Improving a minibinder against a DUF2630 family protein

The starting design is a 68-residue minibinder with three helices, the first two lying against a helical face of its target, a DUF2630 family protein from Actinomycetota. All structures and binding effects described here are computed, not measured.

Target sequence: MTTQEIHTEIERASERRTELYRLLSEGHNPETAAELSELNARLDELWNEHRALRARMRFGDPEAIVKRARLEERLERAA

Starting binder sequence: SEEEDEDEAEREDRELAELQIRILRKQKELIRESGSEFMAEGYQQTVREFRSYFGDSPEAVELLRRVL

Structure prediction before any mutation:
Amino acid sequence: MTTQEIHTEIERASERRTELYRLLSEGHNPETAAELSELNARLDELWNEHRALRARMRFGDPEAIVKRARLEERLERAA
Amino acid sequence: SEEEDEDEAEREDRELAELQIRILRKQKELIRESGSEFMAEGYQQTVREFRSYFGDSPEAVELLRRVL
């Protein structure tokens, strides 16, 4: 997912979660409580995915970092 | 007004923080209307998510202070 897609999904899920809390305040509903639990799990996934993309923006792809380090090591050995 | 010298990651974090603040403001309005413990729980969950992601940077602390 792109960062913009993640932002859209976080906003949508957060708004839905807010509505579910409002519905639960009007009366308990097991189906509403179950959806709330699923949304919390979904939001955890979205936040984690955004953290991973943010790290790539700042520090680059972990595989690229390892590849660059190995390239530098080879250049040192050849010298 | 303008986003000078911010890198892409900082811009994305700012957009994310602003959307979370909009959610928090809506939740506060609903709490005032309902007084419900469920609405208060939803508010606290959103605050926890904000603090968990943004930490205690000066900008994040100020944004949250204005809502809380």

Along binder helix 1, D13 and R22 form salt bridges with target R54 and E11, respectively, L16 nestles among target H7, I10, W47 and H50, and I23 rests on target S14 and E15. On binder helix 2, F38 and M39 cover the area around target Y21 and S25, while E49 and Y53 meet target W47. This design is the first lead. Below, residues belong to the binder unless marked as the target's.

Following E49->D in round 1, the binder is predicted to hold the target less tightly. Aspartate keeps the salt bridge to target R17, the contact with target W47 and the like charge near target D44. Its shorter reach may strain the pairing, but the only clear loss is a distant hydrogen bond from E12 to target Q4.

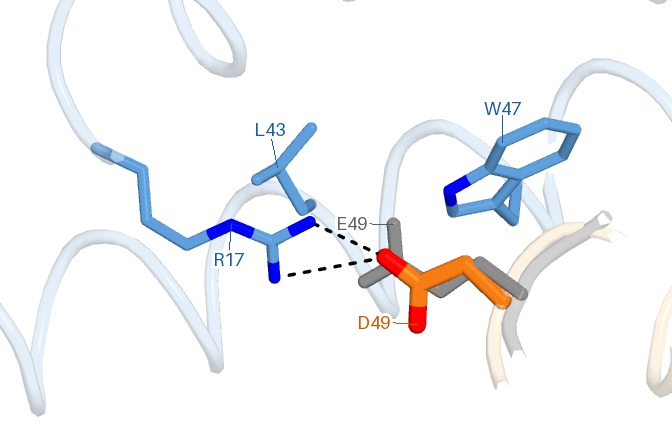
E49->D is shown with the old side chain in gray, the new one in orange, and target R17, L43 and W47 in blue. Each close-up shows one of several predicted models, with close polar atoms joined by dashes; the description keeps to bonds found in a majority of the models.

Round 2 sets E10->Y, I23->N and S36->T against the current lead, and predicted binding is far weaker. The complex cannot be modelled reliably, so there are no new contacts to read. I23 has the most target contact of the three original residues, making its polar replacement a plausible but unproven cause.

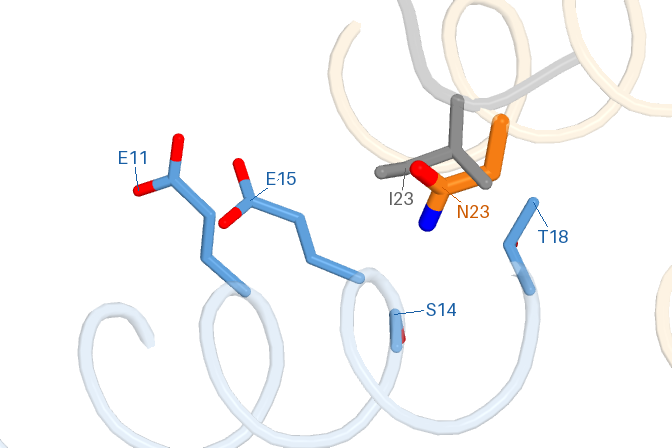
I23->N is shown with target E11, S14, E15 and T18.

Round 3 puts L19->I, G42->A and Q45->V on the binder, and computed binding goes up. Alanine's methyl group settles against target Y21, which glycine only grazes. I19 keeps target H7 and E11 but leaves I10, and position 45 stays marginal. Alanine may also steady helix 2, though no single mutation can take the credit. All three carry forward.

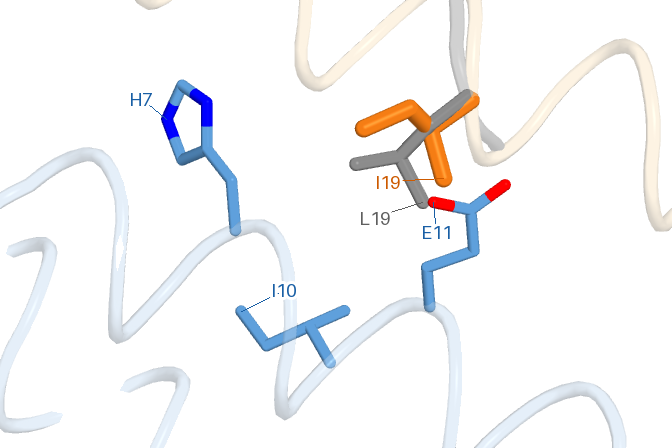
L19->I is shown with target H7, I10 and E11.

For Q27->D in round 4, the prediction is weakened binding. Both side chains hydrogen-bond to target T18, but only glutamine also lies against it, suggesting that its extra length is useful.

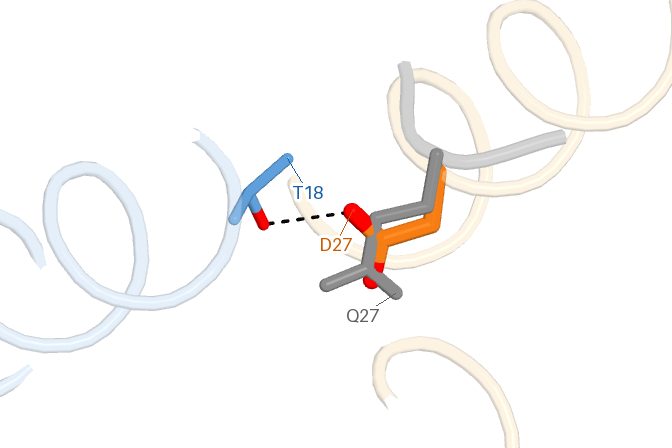
Q27->D is shown with target T18.

The round 5 variant, with E4->P, I31->Y and M39->L, shows improved binding in the model. Positions 4 and 31 make no lasting target contact before or after. L39 retains target Y21 and R22 while giving up T18. Elsewhere, L30 now meets target R22 and Y53 meets target R54, so the benefit may be indirect. This becomes the current lead.

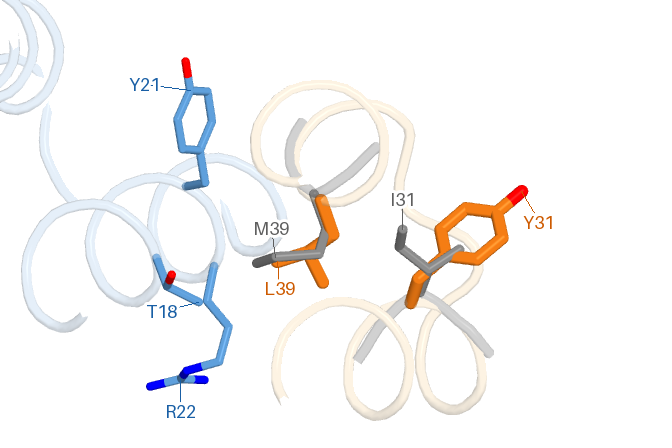
M39->L and I31->Y are shown with target T18, Y21 and R22.

Under A9->P, D13->E and R22->F in round 6, predicted binding is impaired. E13 adds a salt bridge to target R58, but P9 loses touch with that residue and F22 gives up the bridge to target E11. Proline may also disturb helix 1.

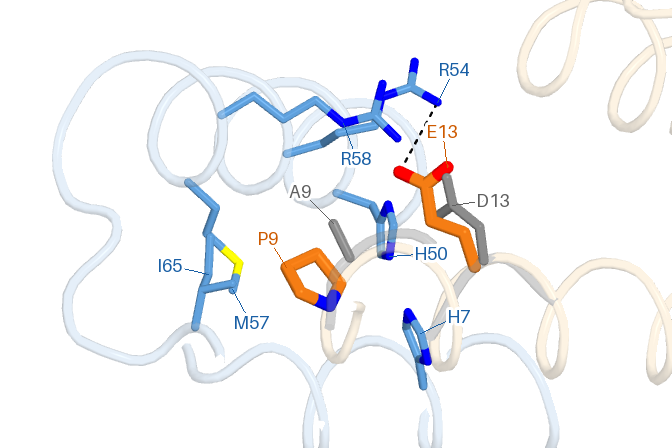
D13->E and A9->P are shown with target R54, M57 and R58, the old binder overlaid on the new pose.

Following I23->H in round 7, the binder is expected to bind far less tightly. Histidine touches target S14 and E15 just as isoleucine does, so the contacts do not explain the drop. A polar, flat ring may fit this spot less well than a branched hydrocarbon.

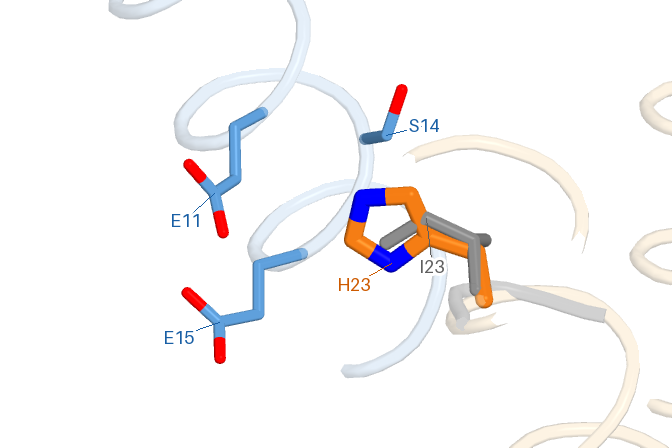
I23->H is shown with target E11, S14 and E15, the old binder overlaid on the new pose.

Round 8 compares E12->T, L30->Q and L39->N with the current lead, and predicted binding is about equivalent. T12 loses hydrogen bonds to target T3 and H7, and N39 only brushes target Y21 and R22. Q30 adds a hydrogen bond to the backbone of target T18, perhaps compensating. None is kept.

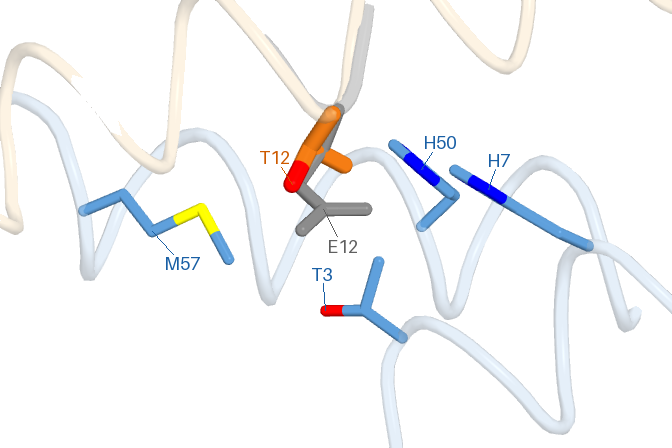
E12->T is shown with target T3, H7, H50 and M57.

With E10->Y, E49->V and F54->I in round 9, computed binding falls sharply. Positions 10 and 54 give up only glancing contacts, whereas V49 loses both the salt bridge to target R17 and the packing against target W47. That seems the likeliest cause, though Y53 also loses its hydrogen bond to target H50.

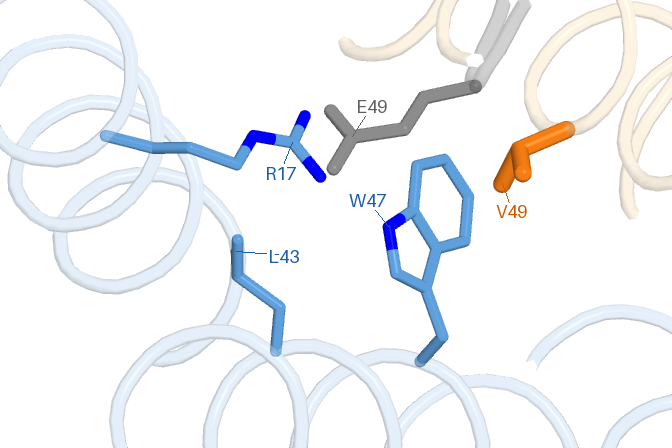
E49->V is shown with target R17, L43 and W47.

For A9->E in round 10, the prediction is improved binding. Alanine simply rests on target M57 and R58, while glutamate lies along target R54 and R58 and forms salt bridges with both. E12 also gains a bridge to target R54. An added acid appears to suit this basic patch, and the variant becomes the current lead.

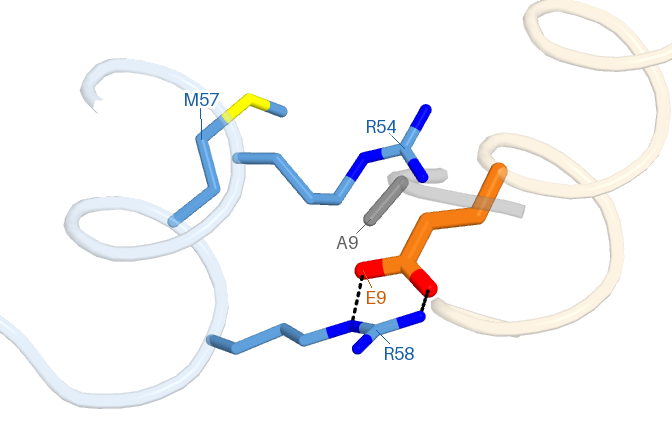
A9->E is shown with target R54, M57 and R58.

The round 11 variant, I23->H on this new lead, shows greatly reduced binding in the model. Position 23 still meets target S14 and E15, but binder E15 and I19 no longer lie against target H7, hinting that the ring displaces helix 1.

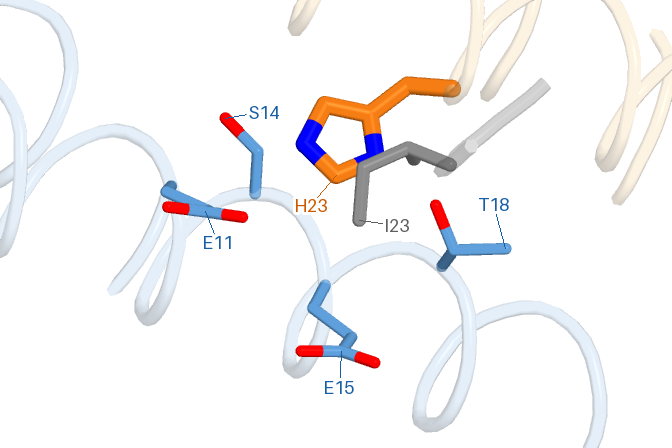
I23->H is shown with target E11, S14, E15 and T18.

Under I23->H, Q27->D and L63->M in round 12, predicted binding is severely impaired. H23 gains hydrogen bonds to target T18 and the backbone of target S14, D27 keeps target T18, and position 63 stays off the interface. However, E12 loses its bridge to target R54 and binder E15 leaves target H7. New hydrogen bonds need not mean a better fit overall.

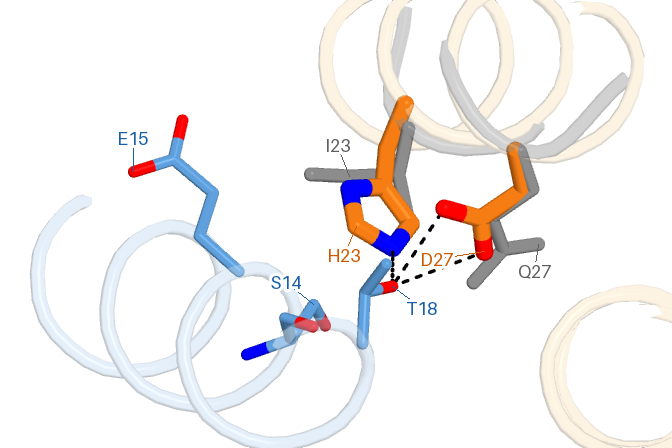
I23->H and Q27->D are shown with target S14, E15 and T18, the old binder overlaid on the new pose.

Following E12->D, I23->H and Q44->A in round 13, the binder is expected to bind less tightly. The shorter D12 touches target H7 but loses the bridge to target R54. H23 keeps isoleucine's neighbors, yet L16 slips off target I10 and I19 off target H7. Position 44 has no stable partner on the target.

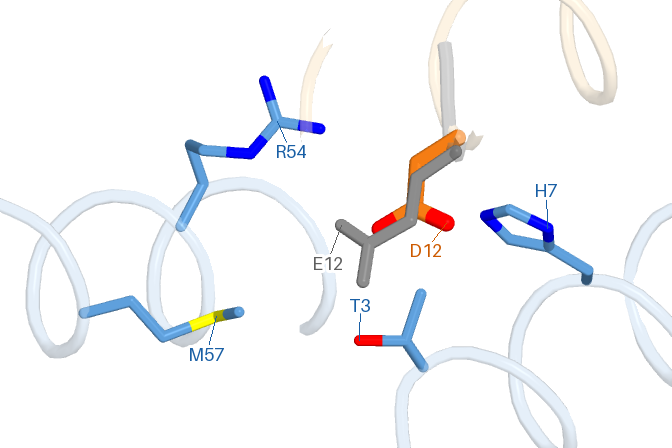
E12->D is shown with target T3, H7, R54 and M57.

Round 14 sets E12->D, I23->H and E29->A against the current lead, and predicted binding is weaker. The same links to target R54, I10 and H7 disappear, and position 29 stays outside the interface. A new salt bridge from K26 to target E15 apparently cannot make up the difference.

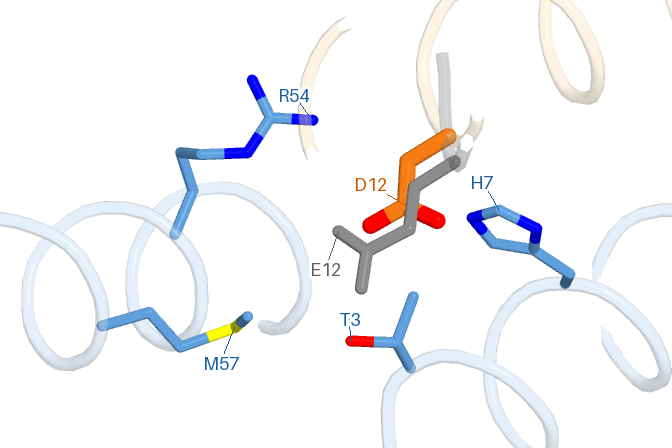
E12->D is shown with target T3, H7, R54 and M57.

With V61->M in round 15, computed binding goes down. Neither side chain at this helix 3 position engages the target, yet binder E15 and I19 lose target H7, while F54 gains target W47. The longer methionine may alter how the binder's own helices pack.

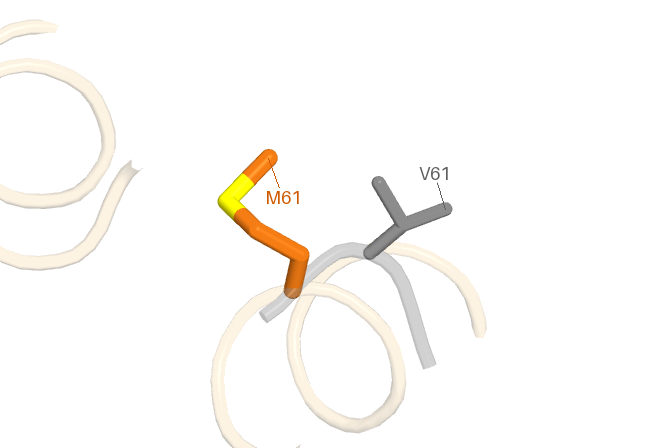
V61->M is shown, with no target residue close enough to draw.

For E12->D, I23->H and R32->E in round 16, the prediction is greatly weakened binding. Again position 12 loses its bridge to target R54 and L16 loses target I10. Position 32 does not engage the target with either charge, and the contacts leave the larger drop unexplained.

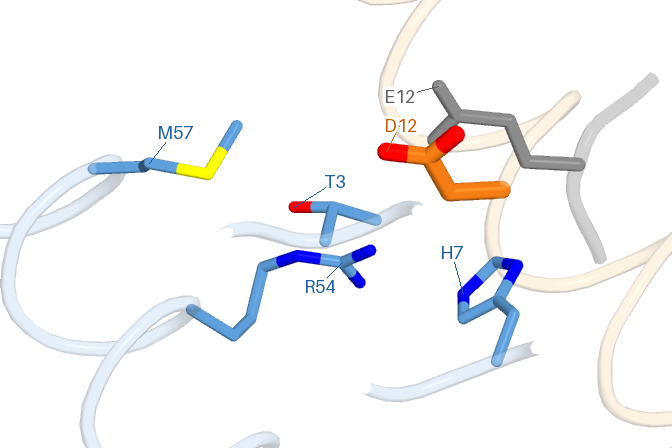
E12->D is shown with target T3, H7, R54 and M57.

The F38->W variant in round 17 shows essentially unchanged binding in the model. Both rings cover target Y21, L24 and S25, so the larger one seems to add nothing. The current lead keeps phenylalanine.

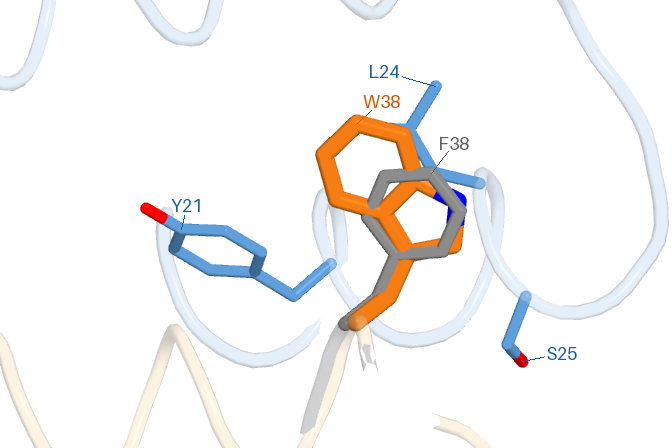
F38->W is shown with target Y21, L24 and S25.

Under Q20->V, I23->H and Q44->A in round 18, predicted binding is severely impaired. V20 retains target W47, position 44 remains uninvolved, and L30 loses target R22. H23 adds a hydrogen bond to the backbone of target E11, but its showing as a single mutation makes it the main suspect.

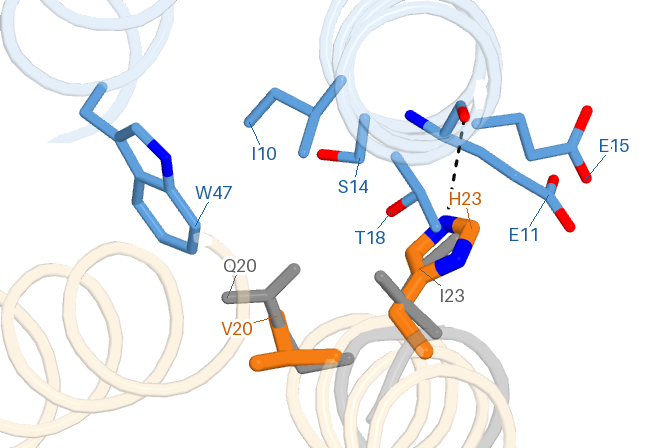
I23->H and Q20->V are shown with target E11, S14, E15 and W47.

Following E12->R in round 19, the binder is predicted to bind less tightly. Arginine hydrogen-bonds to target T3 and reaches target M57, but forfeits the salt bridge to target R54. Positive charge is probably unwelcome beside that basic patch.

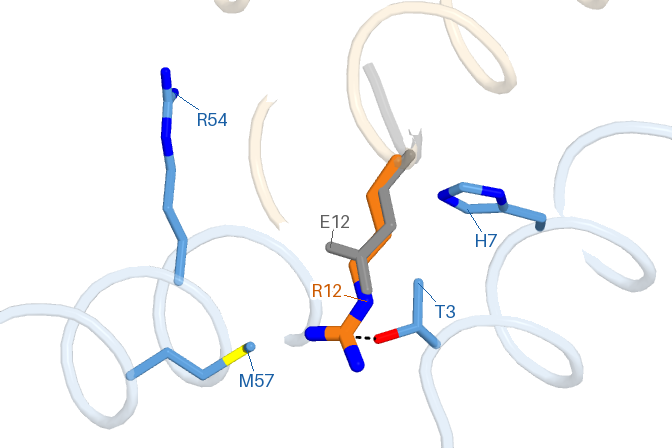
E12->R is shown with target T3, H7, R54 and M57.

The best design is the lead from round 10, carrying E4->P, A9->E, L19->I, I31->Y, M39->L, G42->A and Q45->V. Its interface is modelled with confidence, and it is predicted to bind far better than the start.

Final binder sequence: SEEPDEDEEEREDRELAEIQIRILRKQKELYRESGSEFLAEAYQVTVREFRSYFGDSPEAVELLRRVL

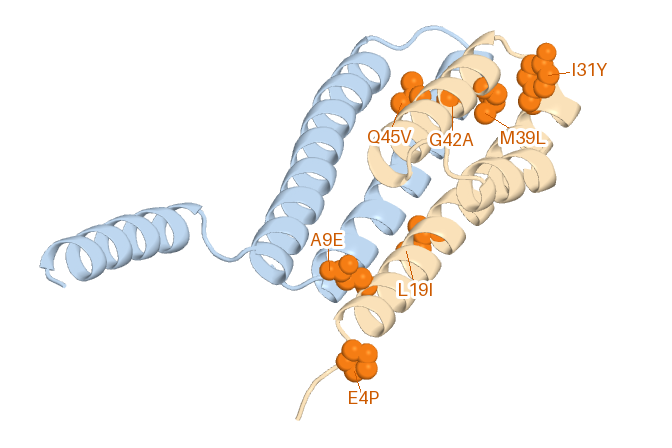
The final complex is shown with the target in pale blue, the binder in pale orange, and side chains that differ from the start as orange spheres.

Against this target, the predictions favor an acidic cluster of E9, E12 and D13 facing target R54 and R58, with further salt bridges from R22 to target E11 and from E49 to target R17. They favor aliphatic side chains at 16, 19 and especially 23, and glutamine over aspartate at 27, against target T18. On helix 2, the preferred design surrounds target Y21 and R22 with an aromatic at 38, leucine at 39 and alanine at 42, and sets Y53 against target W47 and H50. The predictions argue against histidine at 23, a shorter acid at 49, arginine at 12 and methionine at 61. Losing the charge at 22 or 49, or placing asparagine at 23, also looks unfavorable, though that evidence comes only from combined mutations.